The starting design is a helical minibinder of 68 residues that lies against a helix and neighboring strands of its target, a DUF5675 family protein from Cyclobacteriaceae. All structures and effects described here come from a structural model and, though plausible, have not been checked by experiment.

Target sequence: MKLLMKREYGTHVTRGEISLYGKLLCKTLEPSVSSESIPCPEGLYRLECEYDENSGWHLYFEADDRRIKIRYNSVSAAKDCIVPVTCFKESMPLFTRLACRKLTDRLMDCMEEGEEVWLEIYSKSKPSTQIRWKLNPQNTLQAQEG

Starting binder sequence: LPNVKVSDINKRELKYITDPGFKEEFLNFVKENSVEEIEDFLKEDGFPIFAKALAYYSDEVYEILKSQ

A model of the two together, with the target as the first chain:
């Protein structure tokens, strides 16, 4: 199965939406491209799950030499993370723990049935040419599956 | 407030509602917002699991709102 994550690059934060078969599953938060902790390159990634004593079961993927985790954070974007969000009230992300648990449970159900789960990260809005160049997969030498 | 009973909560919803992290976020949301703001949030979002959480934690919610 393939999830689509549509990014929109903002000045202070990168917002997004994860969908499956045209249905919205959750919203997302990522760091801005102006931060020291830029988002991973756009592209296609295979999701995996693992258990950690501090966070329990969580989803992740490898992007070059970075491990990107799908995990909750109550109010802000975090380094090397995609934070699921249920909704926004006055720009405040709400119920990120709930969104993370629902997404993780749904995707782990698929993985337990032996299905590979892929995440395609893309944008329709063009950032500045310099920012777009930094996020171009061709400039990061990563493998691509078609 | 919504006309939701605790018996309307299915097994997976109960797992999400009883999660200690969700409980903390939910009760903090109740503490930080007025009754009017909470009611408006329910109307705007159509957020079904939130209405079920209000029913499930009704005792704790009552104590919070009473102290306001």
């Amino acid at each position: 199965m393939k999830l689509l994550m549509k990014r929109e690059y903002g000045t202070h934060v990168t917002r997004g939406e994860i969908s499956l078969y045209g249905k919205l599953l959750c919203k997302t938060l990522e760091p801005s491209v102006s931060s020291e902790s830029i988002p991973c390159p756009e592209g296609l990634y295979r999701l995996e799950c693992e258990y950690d004593e501090n966070s329990g079961w969580h989803l992740y993927f490898e992007a070059d030499d970075r491990r990107i985790k799908i995990r909750y954070n109550s109010v802000s974007a975090a380094k090397d993370c995609i934070v699921p969000v249920t909704c926004f009230k006055e720009s405040m992300p709400l119920f990120t723990r709930l969104a993370c648990r629902k997404l993780t449970d749904r995707l782990m159900d698929c993985m337990e049935e032996g299905e590979e789960v892929w995440l395609e990260i893309y944008s329709k809005s063009k950032p500045s040419t310099q920012i777009r160049w930094k996020l171009n997969p061709q400039n990061t030498l990563q493998a691509q599956e078609g | 407030l919504p006309n939701v009973k605790v018996s309307d909560i299915n097994k997976r919803e109960l797992k999400y509602i009883t999660d200690p992290g969700f409980k903390e976020e939910f009760l903090n949301f109740v503490k930080e917002n007025s009754v009017e703001e909470i009611e408006d949030f329910l109307k705007e979002d159509g957020f079904p699991i939130f209405a079920k959480a209000l029913a499930y934690y009704s005792d704790e919610v009552y104590e919070i709102l009473k102290s306001q």

The binder's F22, E25, F29 and F50 gather around target F95, while its Y16, F22, F47 and I49 rest against target L98. Binder F41 meets target C87, and binder N33 hydrogen-bonds to target K89. Along the target helix, binder R12, K15 and D19 form salt bridges with D109, D105 and the R97/R101 pair, respectively. Each step makes a substitution in the parent sequence, the best binder design up to that point, and is judged against it.

## Step 1: I49->K

I49->K is predicted to bind far worse. The isoleucine, in binder helix 4, leans on target L98, and with lysine the model cannot place the binder reliably. A charged group is probably a poor neighbor for that nonpolar side chain, and I49 stays.

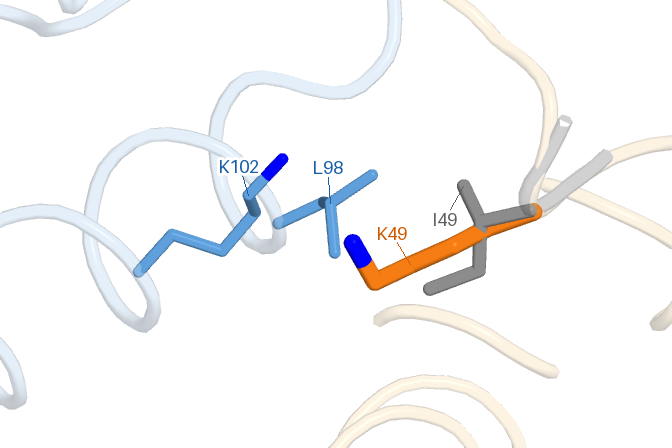
I49->K laid onto the parent's pose, with the old side chain in gray, the new one in orange and target L98 and K102 in blue. Throughout, dashed lines are the polar contacts of just the one model drawn; the discussion ignores those that don't recur across predictions.

## Step 2: E25->W

The calculation strongly disfavors E25->W. In the parent sequence this helix 2 glutamate lies against target F95, whereas the variant has no dependable arrangement on the target. The indole may be too bulky, or the carboxylate may be needed; this substitution cannot separate the two.

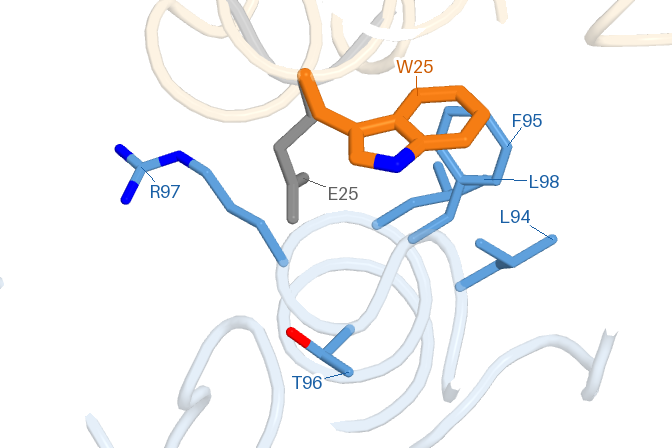
E25->W overlaid on the parent's pose, beside target L94 through L98.

## Step 3: E25->M

With E25->M, the modelled interaction gets much weaker. Methionine is flexible and close to glutamate in size, yet the contact with target F95 gives way to an uncertain placement. This suggests that the position needs glutamate's polar end as well as a suitable shape.

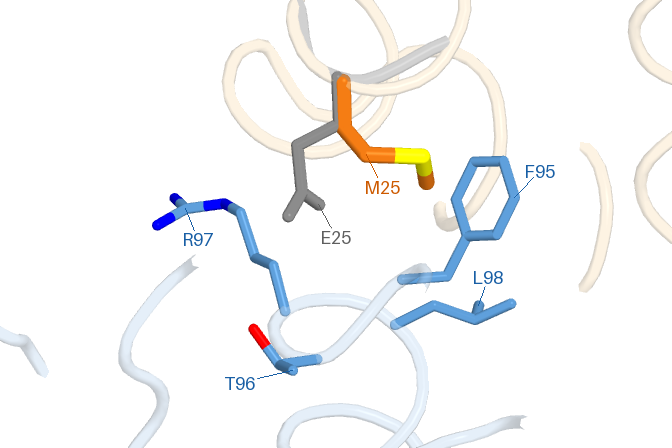
E25->M set onto the parent's pose, with target F95 through L98.

## Step 4: F22->R

F22->R is predicted to impair binding severely. The phenyl ring in binder helix 2 spans target F95 and L98, and no trustworthy complex emerges without it. Arginine would presumably bring charge into the hydrophobic center of the interface. The starting design remains the parent sequence.

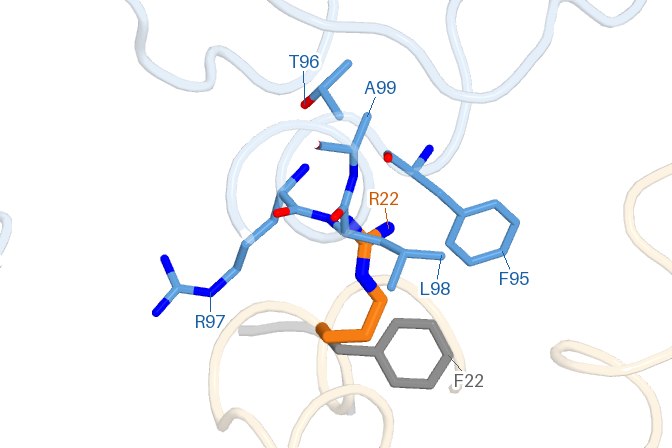
F22->R superimposed on the parent's pose, near target F95 through A99.

## Step 5: F47->D

The F47->D variant is predicted to bind far better. This binder loop position gives up nonpolar contact with target T86 and L98 and forms a salt bridge with target K102. Binder F50 now reaches L98 as well. The site appears better suited to pairing with the lysine, with another ring covering the leucine. D47 is carried forward.

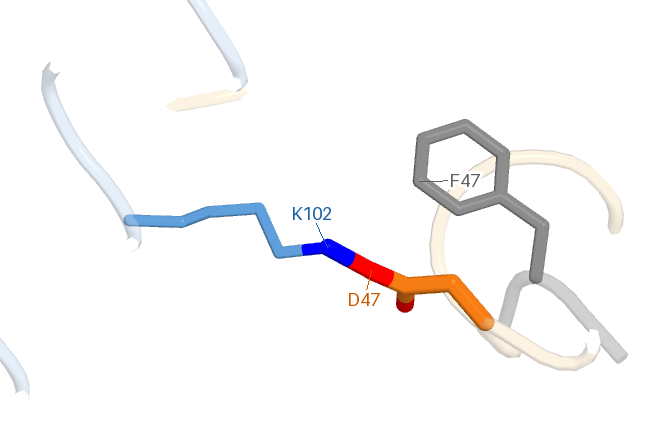
F47->D and target K102, with the previous binder laid onto the new pose.

## Step 6: E25->F

E25->F is heavily disfavored by the calculation. In the current parent sequence, E25 both touches target F95 and hydrogen-bonds to its backbone. A phenyl ring cannot make that bond, which may be why the variant finds no well-defined position on the target.

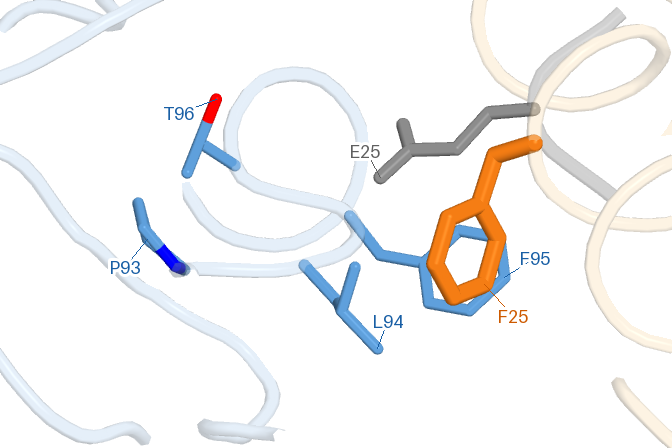
E25->F placed on the parent's pose, alongside target P93 through T96.

## Step 7: G21->E

G21->E is predicted to improve binding. Glycine at this helix 2 position has no consistent target partner, while glutamate lies along target R97 and forms a salt bridge with it. Contacts also form between binder F29 and target L94, and between binder F41 and target F95. The added charge pair is the likeliest source of the gain, and E21 joins the parent sequence.

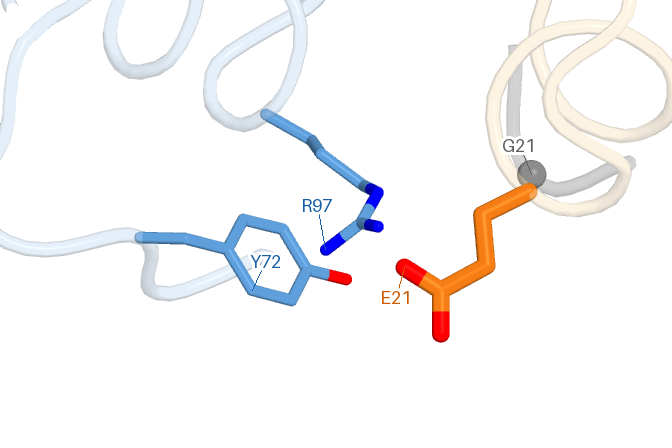
G21->E with target Y72 and R97.

## Step 8: R12->K

The modelled interaction gets weaker with R12->K. From binder helix 1, arginine rests on target D105 and pairs with both D105 and D109; lysine pairs only with D109. The charge is the same, so the broad guanidinium group seems to matter for spanning the acids. R12 is kept.

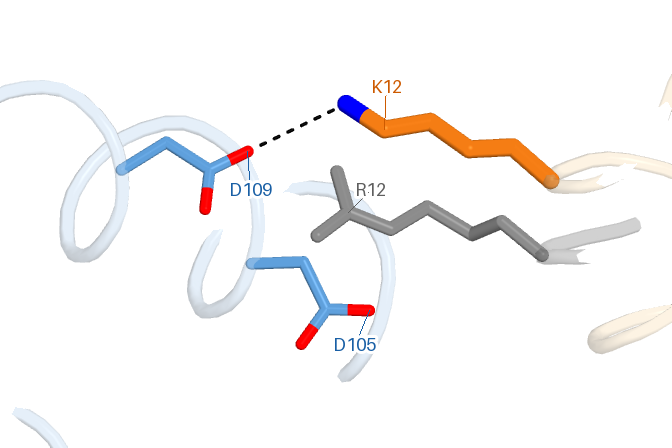
R12->K with target D105 and D109.

## Step 9: D45->V

The calculation favors D45->V. Aspartate in binder helix 3 only grazes target T86, whereas valine settles against both T86 and C87. A compact nonpolar side chain probably fits this strand surface better than a carboxylate with no charged partner there. Binder E21 also gains a hydrogen bond to target Y72. V45 is carried forward.

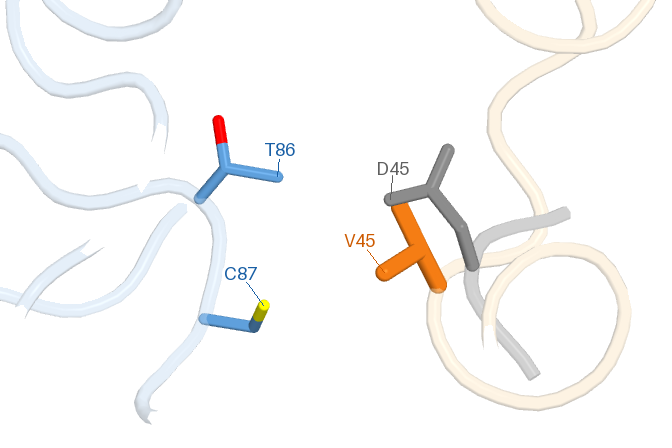
D45->V beside target T86 and C87.

## Step 10: E25->F

Made in the updated parent sequence, E25->F is again predicted to bind much worse. This time the complex can be interpreted: the ring touches target F95, but the backbone hydrogen bond is gone. Binder D19 also loses its packing and salt bridge with target R97, and binder E21 its bond to target Y72. E25 may therefore help hold the neighboring residues in register.

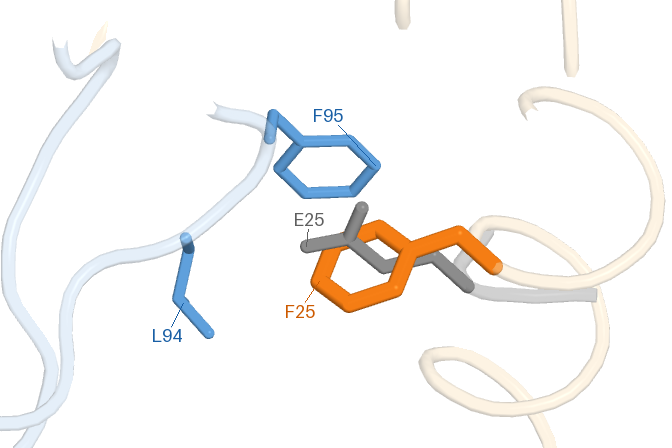
E25->F next to target L94 and F95.

## Step 11: F50->A

F50->A makes the modelled interaction far weaker. The ring extends from binder helix 4 to target T86, F95 and L98, while alanine maintains no contact with the target. Shortening the side chain likely leaves a hollow in the hydrophobic center, and F50 stays.

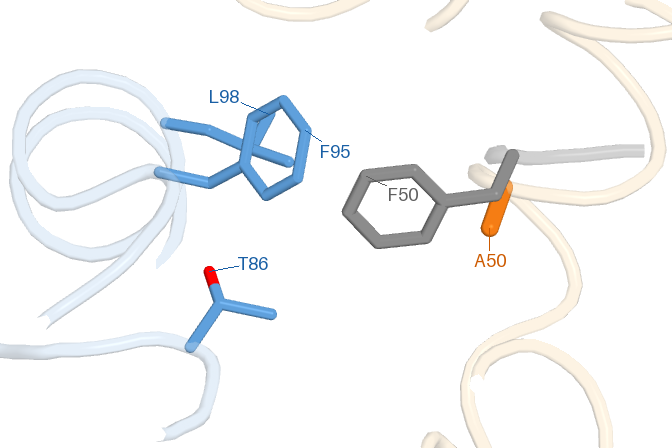
F50->A with target T86, F95 and L98.

## Step 12: Y16->F

Y16->F is predicted to impair binding. The ring in binder helix 1 still lies across target L98, R101, K102 and D105, but without the hydroxyl it cannot hydrogen-bond to D105. Binder R12 also stops packing against that aspartate. The hydroxyl thus appears to contribute beyond what the ring provides, and tyrosine is retained.

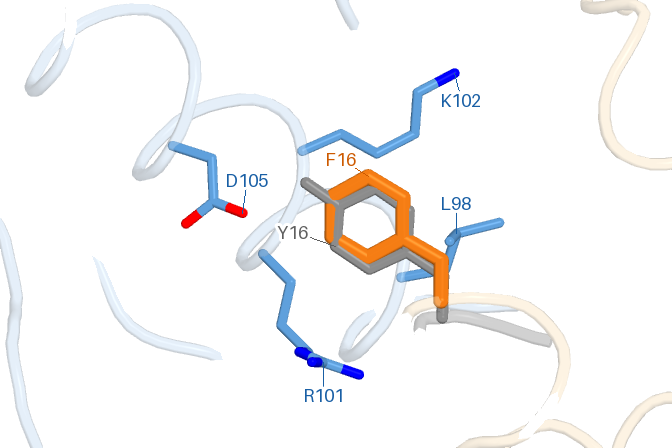
Y16->F among target L98, R101, K102 and D105.

## Step 13: F41->E

Predicted binding is far worse with F41->E. Phenylalanine in binder helix 3 contacts target C87 and F95, whereas glutamate only brushes C87. Binder I49 also comes away from target L98. Putting an acid in place of this ring seems to loosen the nonpolar packing beyond the site itself.

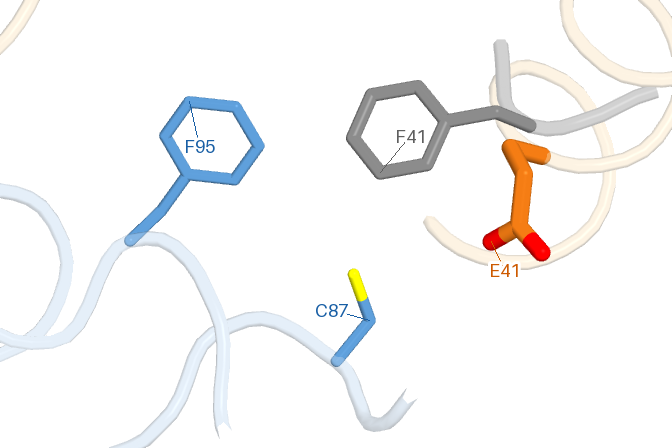
F41->E near target C87 and F95.

## Step 14: F22->W

F22->W is disfavored by the calculation. Tryptophan keeps the contacts with target F95 and L98, but binder D19 no longer rests against target R97, and binder E21 loses its hydrogen bond to target Y72. The larger ring may offer suitable chemistry while nudging its polar neighbors out of place.

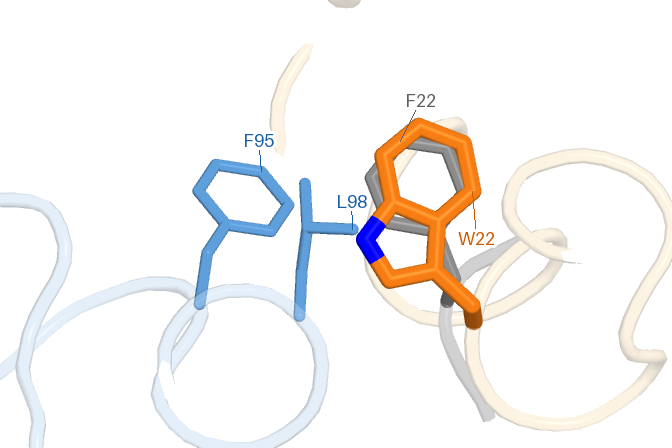
F22->W against target F95 and L98.

## Step 15: E25->Y

E25->Y is predicted to impair binding greatly. The parent's glutamate hydrogen-bonds to the backbone of target F95, while the tyrosine variant cannot be positioned with any certainty. A hydroxyl at the end of a large ring apparently cannot stand in for the carboxylate.

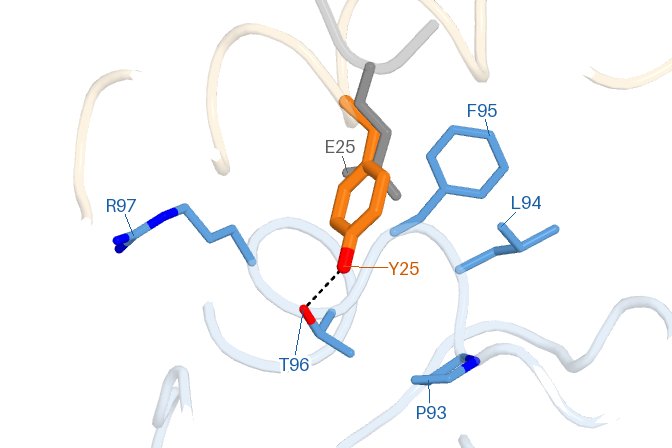
E25->Y mapped onto the parent's pose, with target P93 through R97.

## Step 16: V45->L

With V45->L, the design is predicted to bind worse. Leucine retains the contact with target T86 but loses C87. Both side chains are nonpolar, so valine's shorter, beta-branched shape probably matches the strand better. V45 remains.

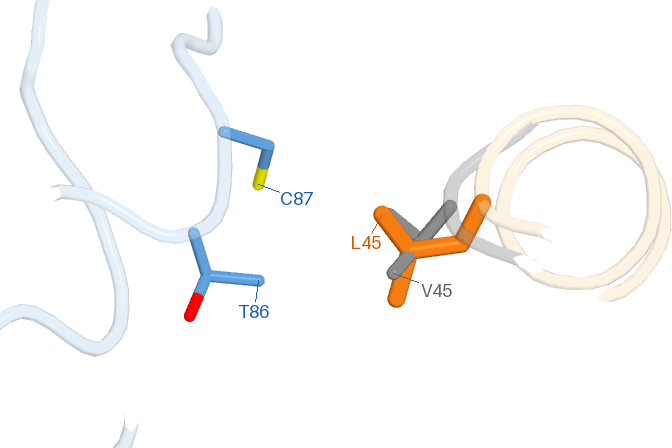
V45->L alongside target T86 and C87.

## The best design and what the target wants

The best design of the series carries G21->E/D45->V/F47->D. It is predicted to bind far better than the starting design, and its interface is modelled with confidence.

Final binder sequence: LPNVKVSDINKRELKYITDPEFKEEFLNFVKENSVEEIEDFLKEVGDPIFAKALAYYSDEVYEILKSQ

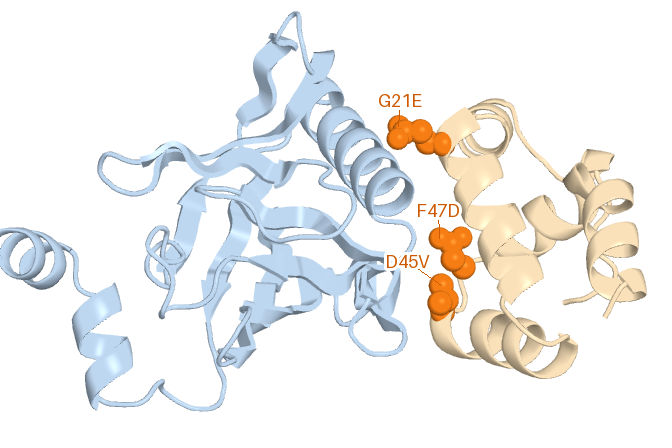
The whole final complex, with the target in pale blue, the binder in pale orange and the side chains from G21->E/D45->V/F47->D as orange spheres.

The predictions favor a hydrophobic center over target F95 and L98, built from binder F22, F41, I49 and F50, with valine at binder position 45 covering target T86 and C87. Binder F26 and F29 also touch F95, though neither is varied here.

Around that center, they favor polar side chains matched to particular target partners: glutamate at binder position 25 for the F95 backbone, glutamate at 21 for R97, aspartate at 47 for K102, tyrosine at 16 for D105, and arginine at 12 for D105 and D109.

The largest computed penalties come from putting charge at binder positions 22, 41 or 49, trimming F50 to alanine, or exchanging E25 for methionine or an aromatic residue. Even the conservative R12->K, Y16->F, F22->W and V45->L are disfavored, suggesting that this surface calls for the right reach and hydrogen bonding as well as the right class of side chain.